# Editing a minibinder against an aldehyde-activating protein

The target is an aldehyde-activating protein from Alphaproteobacteria.

Target sequence: MTRKAHCCCGACSIEVEGDPVLNAVCHCGNCKRRTGSAFGWSAYFADERVTARAGDFGLYEITGANPQQRWFCAACGTTLLWKADAWPARTGVAGGCFTEIPLPEPTATVSNNGRCAWLGLPGDWRTAL

Starting binder sequence: NDDDDYDDMKKMFELMLLAAKEMSKEELQEVIQQIKNFAKKQKDEERKKVLEELLEEFRKELQ

The two are predicted to dock like this:
């Protein structure tokens, strides 16, 4: 199944094939600041499943303990995808940007110390650490 | 700041460990090698120690 995630204005997109290898929400501060929301929806795909990338992206490089490259639409600012040095064979994609053929429900929740107290999540989602 | 940096690193490995439960042995061996390579690049000895401890969790998934 081919899915397309696109930015707010539609100028940038990424196409994937199949389901993510990990479909999670993340409550860390970095994901909250990335989205301006209570959490980030982080869907990870094997790199070979990322079949197309279109549009004019800007790059935001994160240095420090978890070096990452974030690609955002140069026109509207939507962050669509990222790479992390710690997991080089995978591509993270903003799960909420798949609006035409949505991803399945997330199966995991991470960085749970950062979860907003007012946010309830399904109890059968997996956790680690 | 430094606390946010460590949290971001920890969350990445939390994500990878969750994914490891669905991996084949071949995929898991590749991930373990990737974590070893990442750990070698760390300048902070405390980070290296934490990463070595996390590696044990991934090795348990090979069982």
């Amino acid at each position: 199944m081919t899915r397309k995630a696109h930015c707010c204005c539609g100028a940038c997109s990424i196409e994937v094939e199949g389901d993510p290898v990990l479909n999670a929400v993340c409550h860390c501060g970095n994901c909250k600041r990335r989205t301006g929301s209570a959490f980030g929806w982080s869907a990870y795909f094997a790199d070979e499943r990322v079949t197309a990338r279109a549009g004019d992206f800007g790059l935001y490089e994160i240095t420090g303990a978890n070096p990452q490259q974030r690609w955002f639409c140069a026109a509207c600012g939507t962050t669509l995808l990222w790479k992390a040095d710690a997991w080089p064979a995978r591509t993270g994609v903003a799960g909420g940007c798949f609006t035409e053929i949505p991803l399945p429900e997330p199966t995991a929740t991470v960085s749970n110390n950062g979860r907003c107290a007012w946010l309830g999540l399904p109890g059968d989602w997996r956790t680690a650490l | 700041n430094d606390d946010d940096d460590y949290d971001d690193m920890k969350k990445m490995f939390e994500l990878m460990l969750l994914a490891a439960k669905e991996m084949s042995k071949e995929e898991l061996q590749e991930v373990i090698q990737q974590i070893k390579n990442f750990a070698k690049k760390q300048k902070d000895e405390e980070r290296k120690k934490v990463l070595e401890e996390l590696l044990e969790e991934f090795r348990k998934e090979l069982q």

All structures and binding outcomes here are computed predictions, not measurements.

Design 1. What does Leu18Gln + Leu54Met do to the starting binder, our first parent sequence? Leu18, in helix 1, lies against target Arg126, Thr127 and Ala128, while Leu54, in helix 3, has no consistent target contact. Prediction: affinity is expected to fall, so the edits are dropped. The variant cannot be placed reliably on the target. A polar amide may suit this patch less well than leucine, though the methionine could also be responsible.

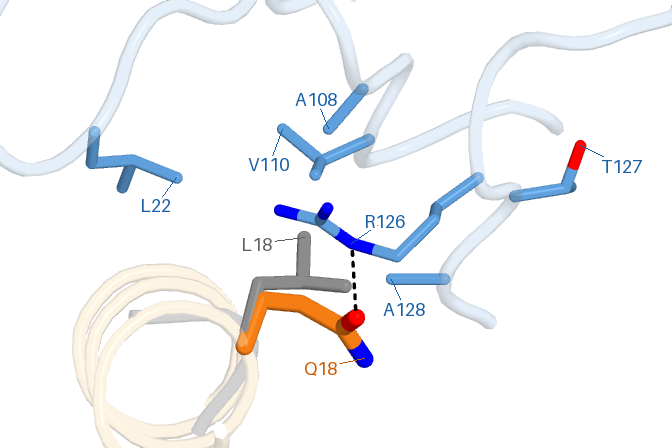
Leu18Gln near target Arg126, Thr127 and Ala128, with the old side chain gray, the new one orange and target residues blue. Dashes in these pictures mark polar contacts in a single prediction; the text counts only contacts that most of the models share.

Design 2. How does Asp5Phe + Lys21Ile fare? Asp5, early in helix 1, rests on target Ala65, and the loop residue Lys21 grazes target Arg126. Prediction: modelled affinity falls sharply, and the parent sequence stays. No dependable binding geometry emerges. Both edits replace charges with hydrophobic groups, which could be costly if these sites remain exposed to water.

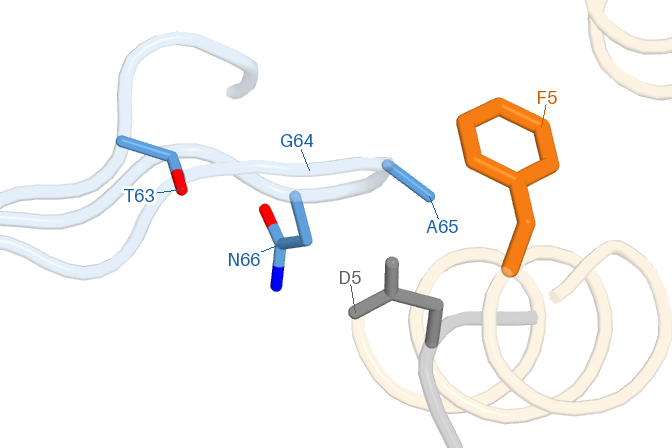
Asp5Phe, laid onto the parent's pose, beside target Thr63, Gly64, Ala65 and Asn66.

Design 3. What follows from Phe13Tyr + Met16Pro in helix 1? Both original residues touch target Ala86, and Met16 also meets target Trp87. Prediction: the pair is expected to be deleterious and is discarded. The complex is too uncertain to show new contacts. Proline is the likelier culprit, since it lacks the backbone NH needed for helical hydrogen bonding, but its effect is not isolated.

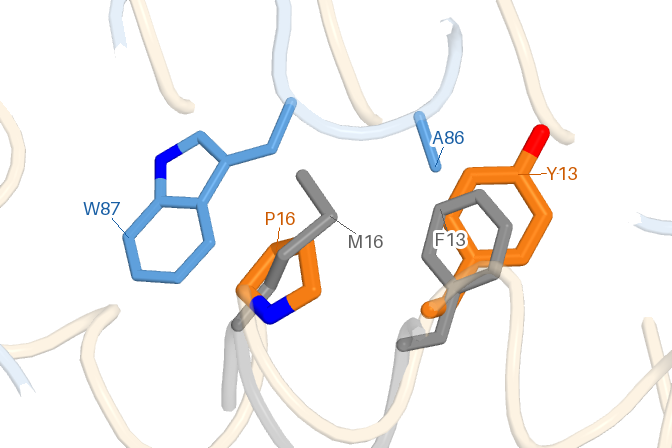
Met16Pro and Phe13Tyr with target Ala86 and Trp87.

Design 4. Does shortening two helix 1 side chains with Glu14Asp + Leu17Val matter? Glu14 lies against target Val110, Ala128 and Leu129 and hydrogen-bonds to the backbone of target Ser111. Leu17 just reaches target Leu129. Prediction: this design is expected to bind worse and is set aside. Its placement is unresolved, but aspartate may be too short for the hydrogen bond, and both replacements generally favor helices less.

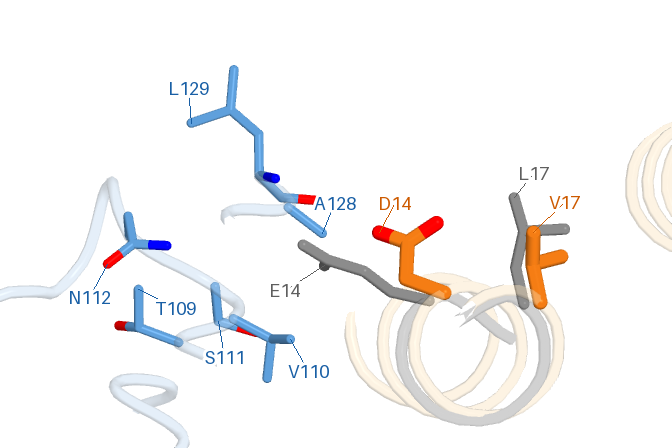
Glu14Asp and Leu17Val near target Val110, Ser111, Ala128 and Leu129.

Design 5. What about Tyr6Ile + Leu18Ala, also in helix 1? Tyr6 brushes target Ala65, and Leu18 covers the target stretch from Arg126 to Ala128. Prediction: the pair is computed to be neutral, leaving the parent sequence in place. Ala18 loses the packing but keeps a backbone hydrogen bond to target Arg126, while binder Asp8 loses hydrogen bonds to target Asn66 and Gln68. Leucine's bulk appears dispensable here.

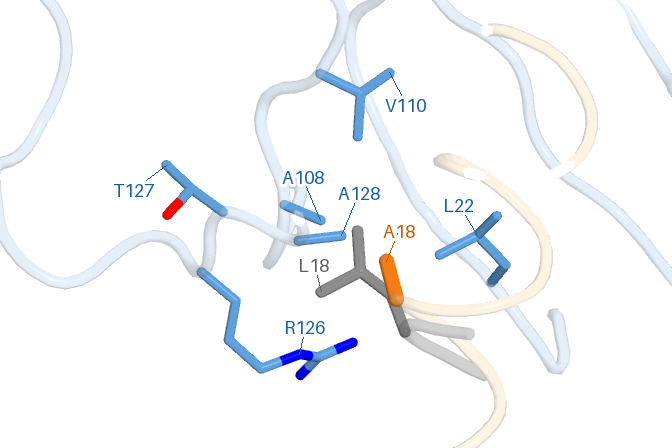
Leu18Ala beside target Leu22, Arg126, Thr127 and Ala128.

Design 6. How does the interface respond to Leu18Trp + Met23Ile? Leu18 sits on that same stretch, and Met23, in a loop, lightly touches target Trp87 and Arg90. Prediction: the edits are modelled as tolerated, without a gain, and are not kept. Trp18 reproduces leucine's contacts and Ile23 stays peripheral. The site seems to have room for a large ring, but the ring finds no additional partner.

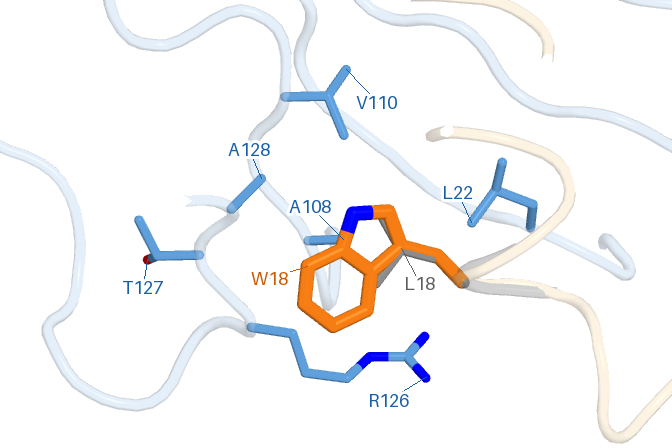
Leu18Trp with target Leu22, Val110 and Arg126 through Ala128.

Design 7. What happens when Asp5Arg + Ala19Lys adds positive charge to helix 1? Asp5 contacts target Ala65, and Ala19 contacts target Trp87. Prediction: computed affinity holds about level, and the parent sequence remains. Arg5 only skims target Thr63. Lys19 now leans on target Leu22 and hydrogen-bonds to the backbone of target Val21, so new contacts may simply offset lost ones. A negative charge at binder position 5 appears unnecessary.

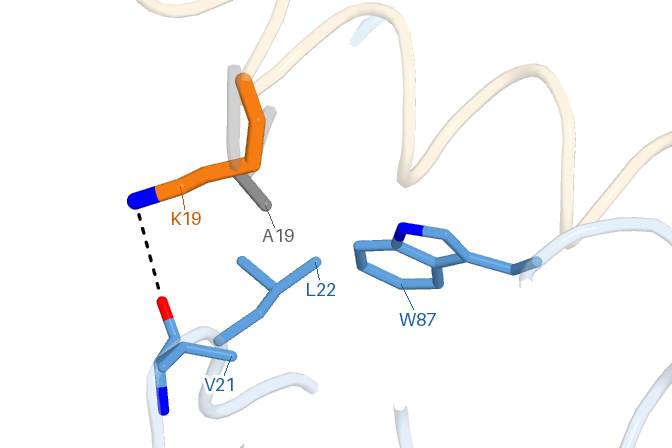
Ala19Lys near target Val21, Leu22 and Trp87.

Design 8. What is the effect of Glu22Leu + Arg47Glu? The loop residue Glu22 grazes target Arg126, and Arg47, in helix 3, rests against target Ala65. Prediction: the pair is expected to be harmful and is dropped. Leu22 makes slight contact with target Val21, and Glu47 still meets target Ala65. These contacts do not explain the decline, although the altered charges could matter.

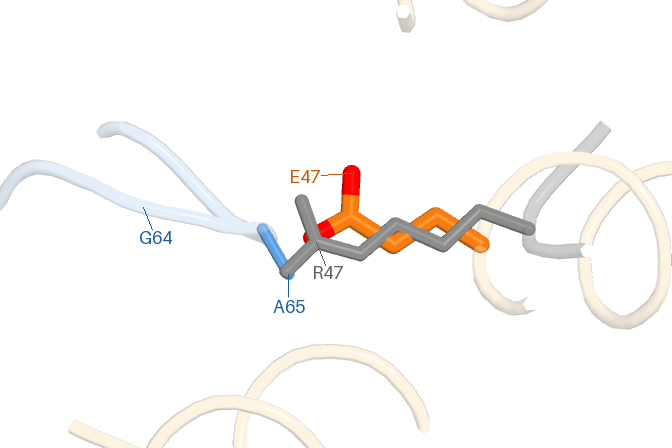
Arg47Glu beside target Gly64 and Ala65.

Design 9. How does helix 1 take the two new charges of Tyr6Asp + Leu18Lys? Tyr6 is at the edge of target Ala65, and Leu18 lies along target Arg126 to Ala128. Prediction: this design is expected to bind far worse, so neither edit survives. No reliable complex is obtained. Lysine may be repelled by target Arg126, and designs 1, 5 and 6 also suggest that position 18 prefers nonpolar groups, though each includes a second edit.

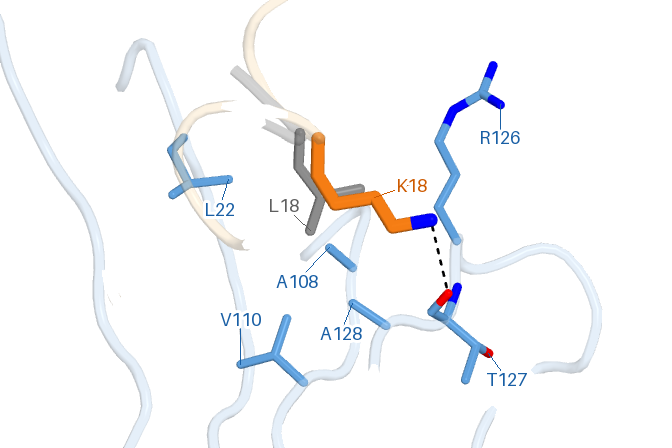
Leu18Lys among target Leu22, Arg126, Thr127 and Ala128.

Design 10. Where does Leu15Arg + Arg47Met lead? Leu15, in helix 1, nestles against target Leu22, Tyr44 and Val110, while Arg47 touches target Ala65. Prediction: the edits are computed to be damaging and are rejected. The binder's position becomes uncertain. A plausible cause is that arginine must shed water to enter a hydrophobic patch that offers nothing to balance its charge.

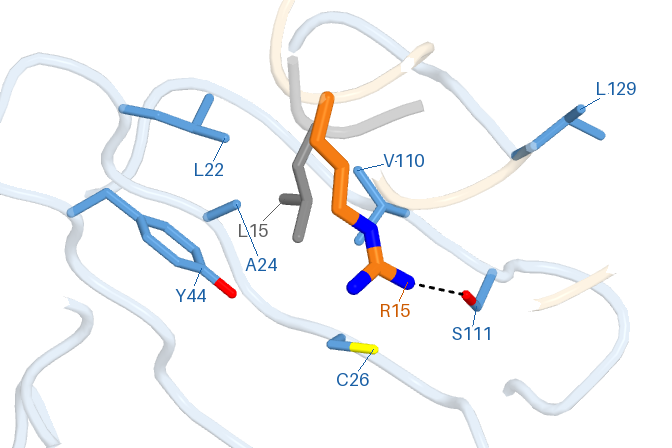
Leu15Arg with target Leu22, Ala24, Tyr44 and Val110.

Design 11. Does Asp5Gly + Met16Tyr shift the balance? In helix 1, Asp5 meets target Ala65, and Met16 lies on target Ala86 and Trp87. Prediction: the pair is expected to be harmless but no better, and is not adopted. Tyr16 preserves the packing and adds hydrogen bonds to the backbone of both target residues. Losses elsewhere may cancel this, as Gly5 hardly reaches target Ala65 and binder Asp8 loses its bond to target Gln68.

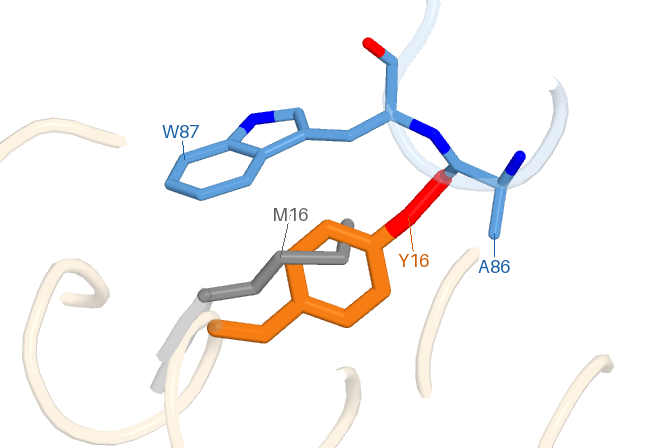
Met16Tyr beside target Ala86 and Trp87.

Design 12. What comes of Lys11Glu + Met23Pro? Lys11, in helix 1, leans on target Cys26, and the loop residue Met23 brushes target Trp87 and Arg90. Prediction: modelled affinity is essentially unchanged, so the parent sequence stands. Glu11 still touches target Cys26, suggesting that this contact depends on the side chain's carbon stem more than its charge. Pro23 has no lasting target contact, and a loop probably accepts proline more easily than a helix does.

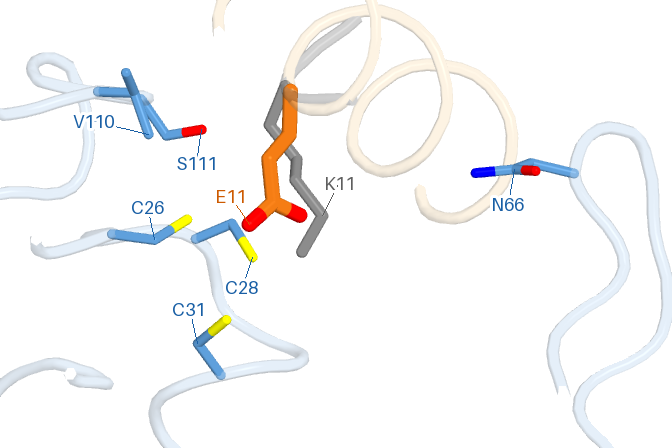
Lys11Glu near target Cys26, Cys28 and Cys31.

Design 13. How does Gln34Met + Arg47Tyr compare? Gln34, in helix 2, touches target Pro88, and Arg47, in helix 3, touches target Ala65. Prediction: computed affinity rises greatly, and this becomes the parent sequence. Met34 settles on target Ala86, while Tyr47 makes no consistent target contact. Binder Glu22 gains contact with target Val21 and a backbone hydrogen bond to target Arg90, although some contacts with target Asn66 are lost. Methionine may fit the nonpolar surface better, or tyrosine may help by adjusting the binder's helices; the two cannot be separated.

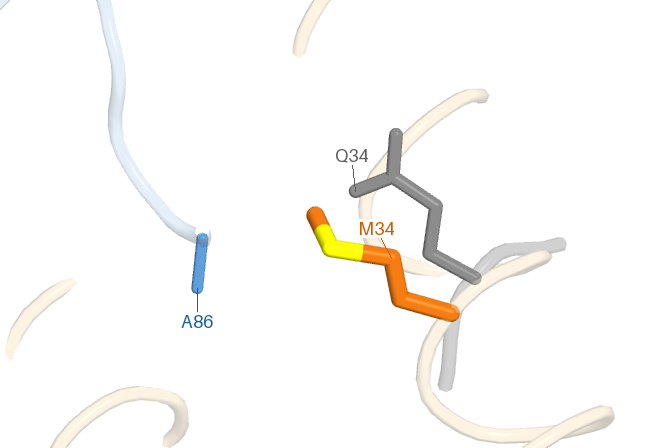
Gln34Met beside target Ala86, with the old binder laid onto the new pose.

Design 14. What does Leu15Lys + Glu22His do to the new parent sequence? Leu15 sits against target Leu22, Tyr44 and Val110, and Glu22 engages target Val21 and Arg90. Prediction: the variant is expected to bind worse and is discarded. Both new residues keep the old partners, while contacts shift earlier in helix 1. As with arginine in design 10, burying a charge at position 15 is the likely cost: a side chain can reach a surface without suiting it chemically.

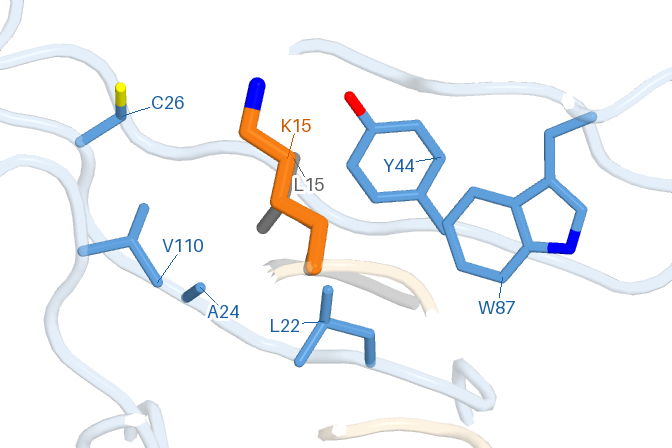
Leu15Lys among target Leu22, Tyr44, Trp87 and Val110.

Design 15. What changes with Met12Gln + Glu57Lys? Met12, in helix 1, contacts target Ala84 and Trp87, and Glu57, in helix 3, grazes target Leu129. Prediction: the pair is computed to be beneficial, and both edits join the parent sequence. Gln12 lies against target Asn66 and hydrogen-bonds to it, and binder Asp8 regains its backbone hydrogen bond to the same residue. Pairing two amides plausibly helps. Lys57 only skims target Ala128 and Leu129, but its reversed charge could contribute too.

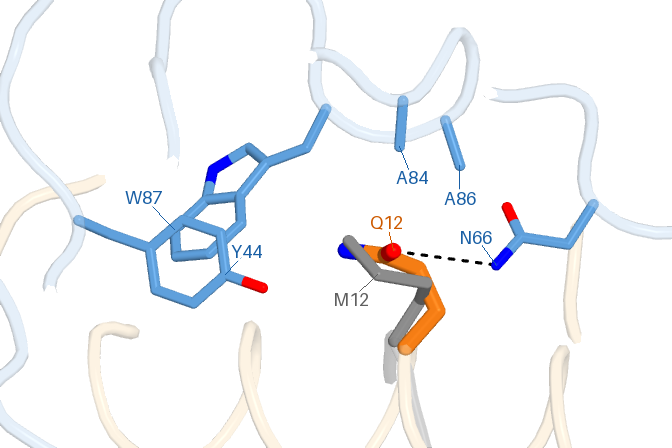
Met12Gln with target Tyr44, Asn66, Ala84 and Trp87.

Design 16. What results from Asp7Glu + Glu56Gln? Neither Asp7, in helix 1, nor Glu56, in helix 3, consistently touches the target. Prediction: the edits are expected to be neutral and are not carried forward. The longer Glu7 reaches target Cys28 and hydrogen-bonds to the backbone of target Gly29, while Gln56 remains unengaged. A hydrogen bond at the rim may be worth little more than the bond to water it replaces.

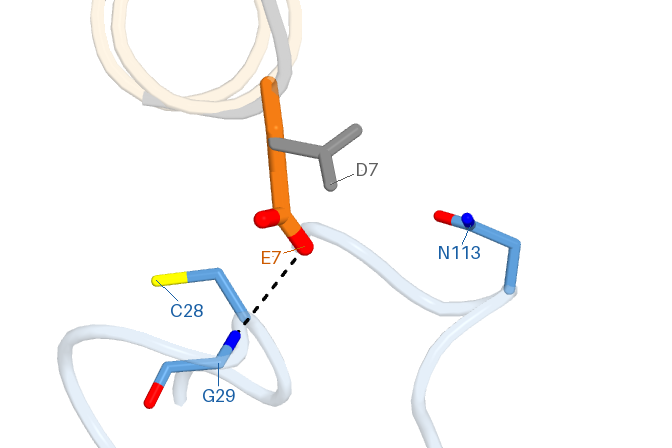
Asp7Glu near target Cys28, Gly29 and Asn113.

The best overall is design 15, which carries Met12Gln + Gln34Met + Arg47Tyr + Glu57Lys. It has a confidently modelled interface and is predicted to bind far better than the starting binder.

Final sequence: NDDDDYDDMKKQFELMLLAAKEMSKEELQEVIQMIKNFAKKQKDEEYKKVLEELLEKFRKELQ

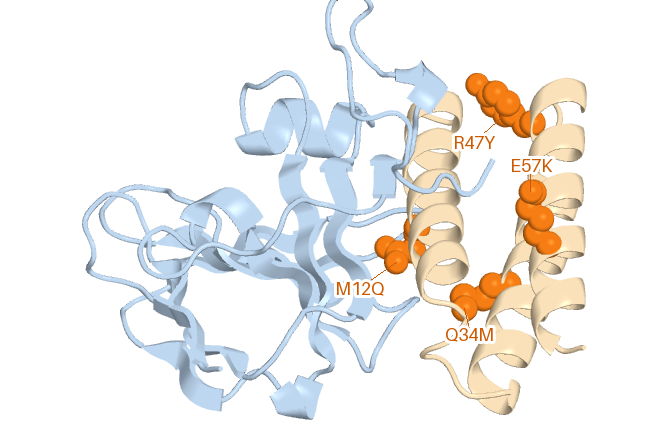
The final complex, with the target pale blue, the binder pale orange and side chains that differ from the start as orange spheres.

What does this target want from a binder? The predictions favor an interface carried by helix 1, with a nonpolar center: Leu15 against target Leu22, Tyr44 and Val110, and methionine or tyrosine at position 16 against target Ala86 and Trp87. Binder position 18, beside target Arg126 to Ala128, accepts small or large nonpolar side chains. Around this center, the favored design has polar groups that reach specific partners: Asp8 and Gln12 bond to target Asn66, and Glu14 to the backbone of target Ser111. Binder position 11 tolerates either charge.

The predicted gains come in pairs, Met34 with Tyr47 and Gln12 with Lys57, so each pair is best kept together. The predictions disfavor positive charge at binder position 15, glutamine or lysine at 18, proline within helix 1, shorter side chains at 14 and 17, hydrophobic replacements at 5 and 21 together, and Leu22 combined with Glu47. Each of these cautions rests on paired edits, so the role of any single residue remains an inference.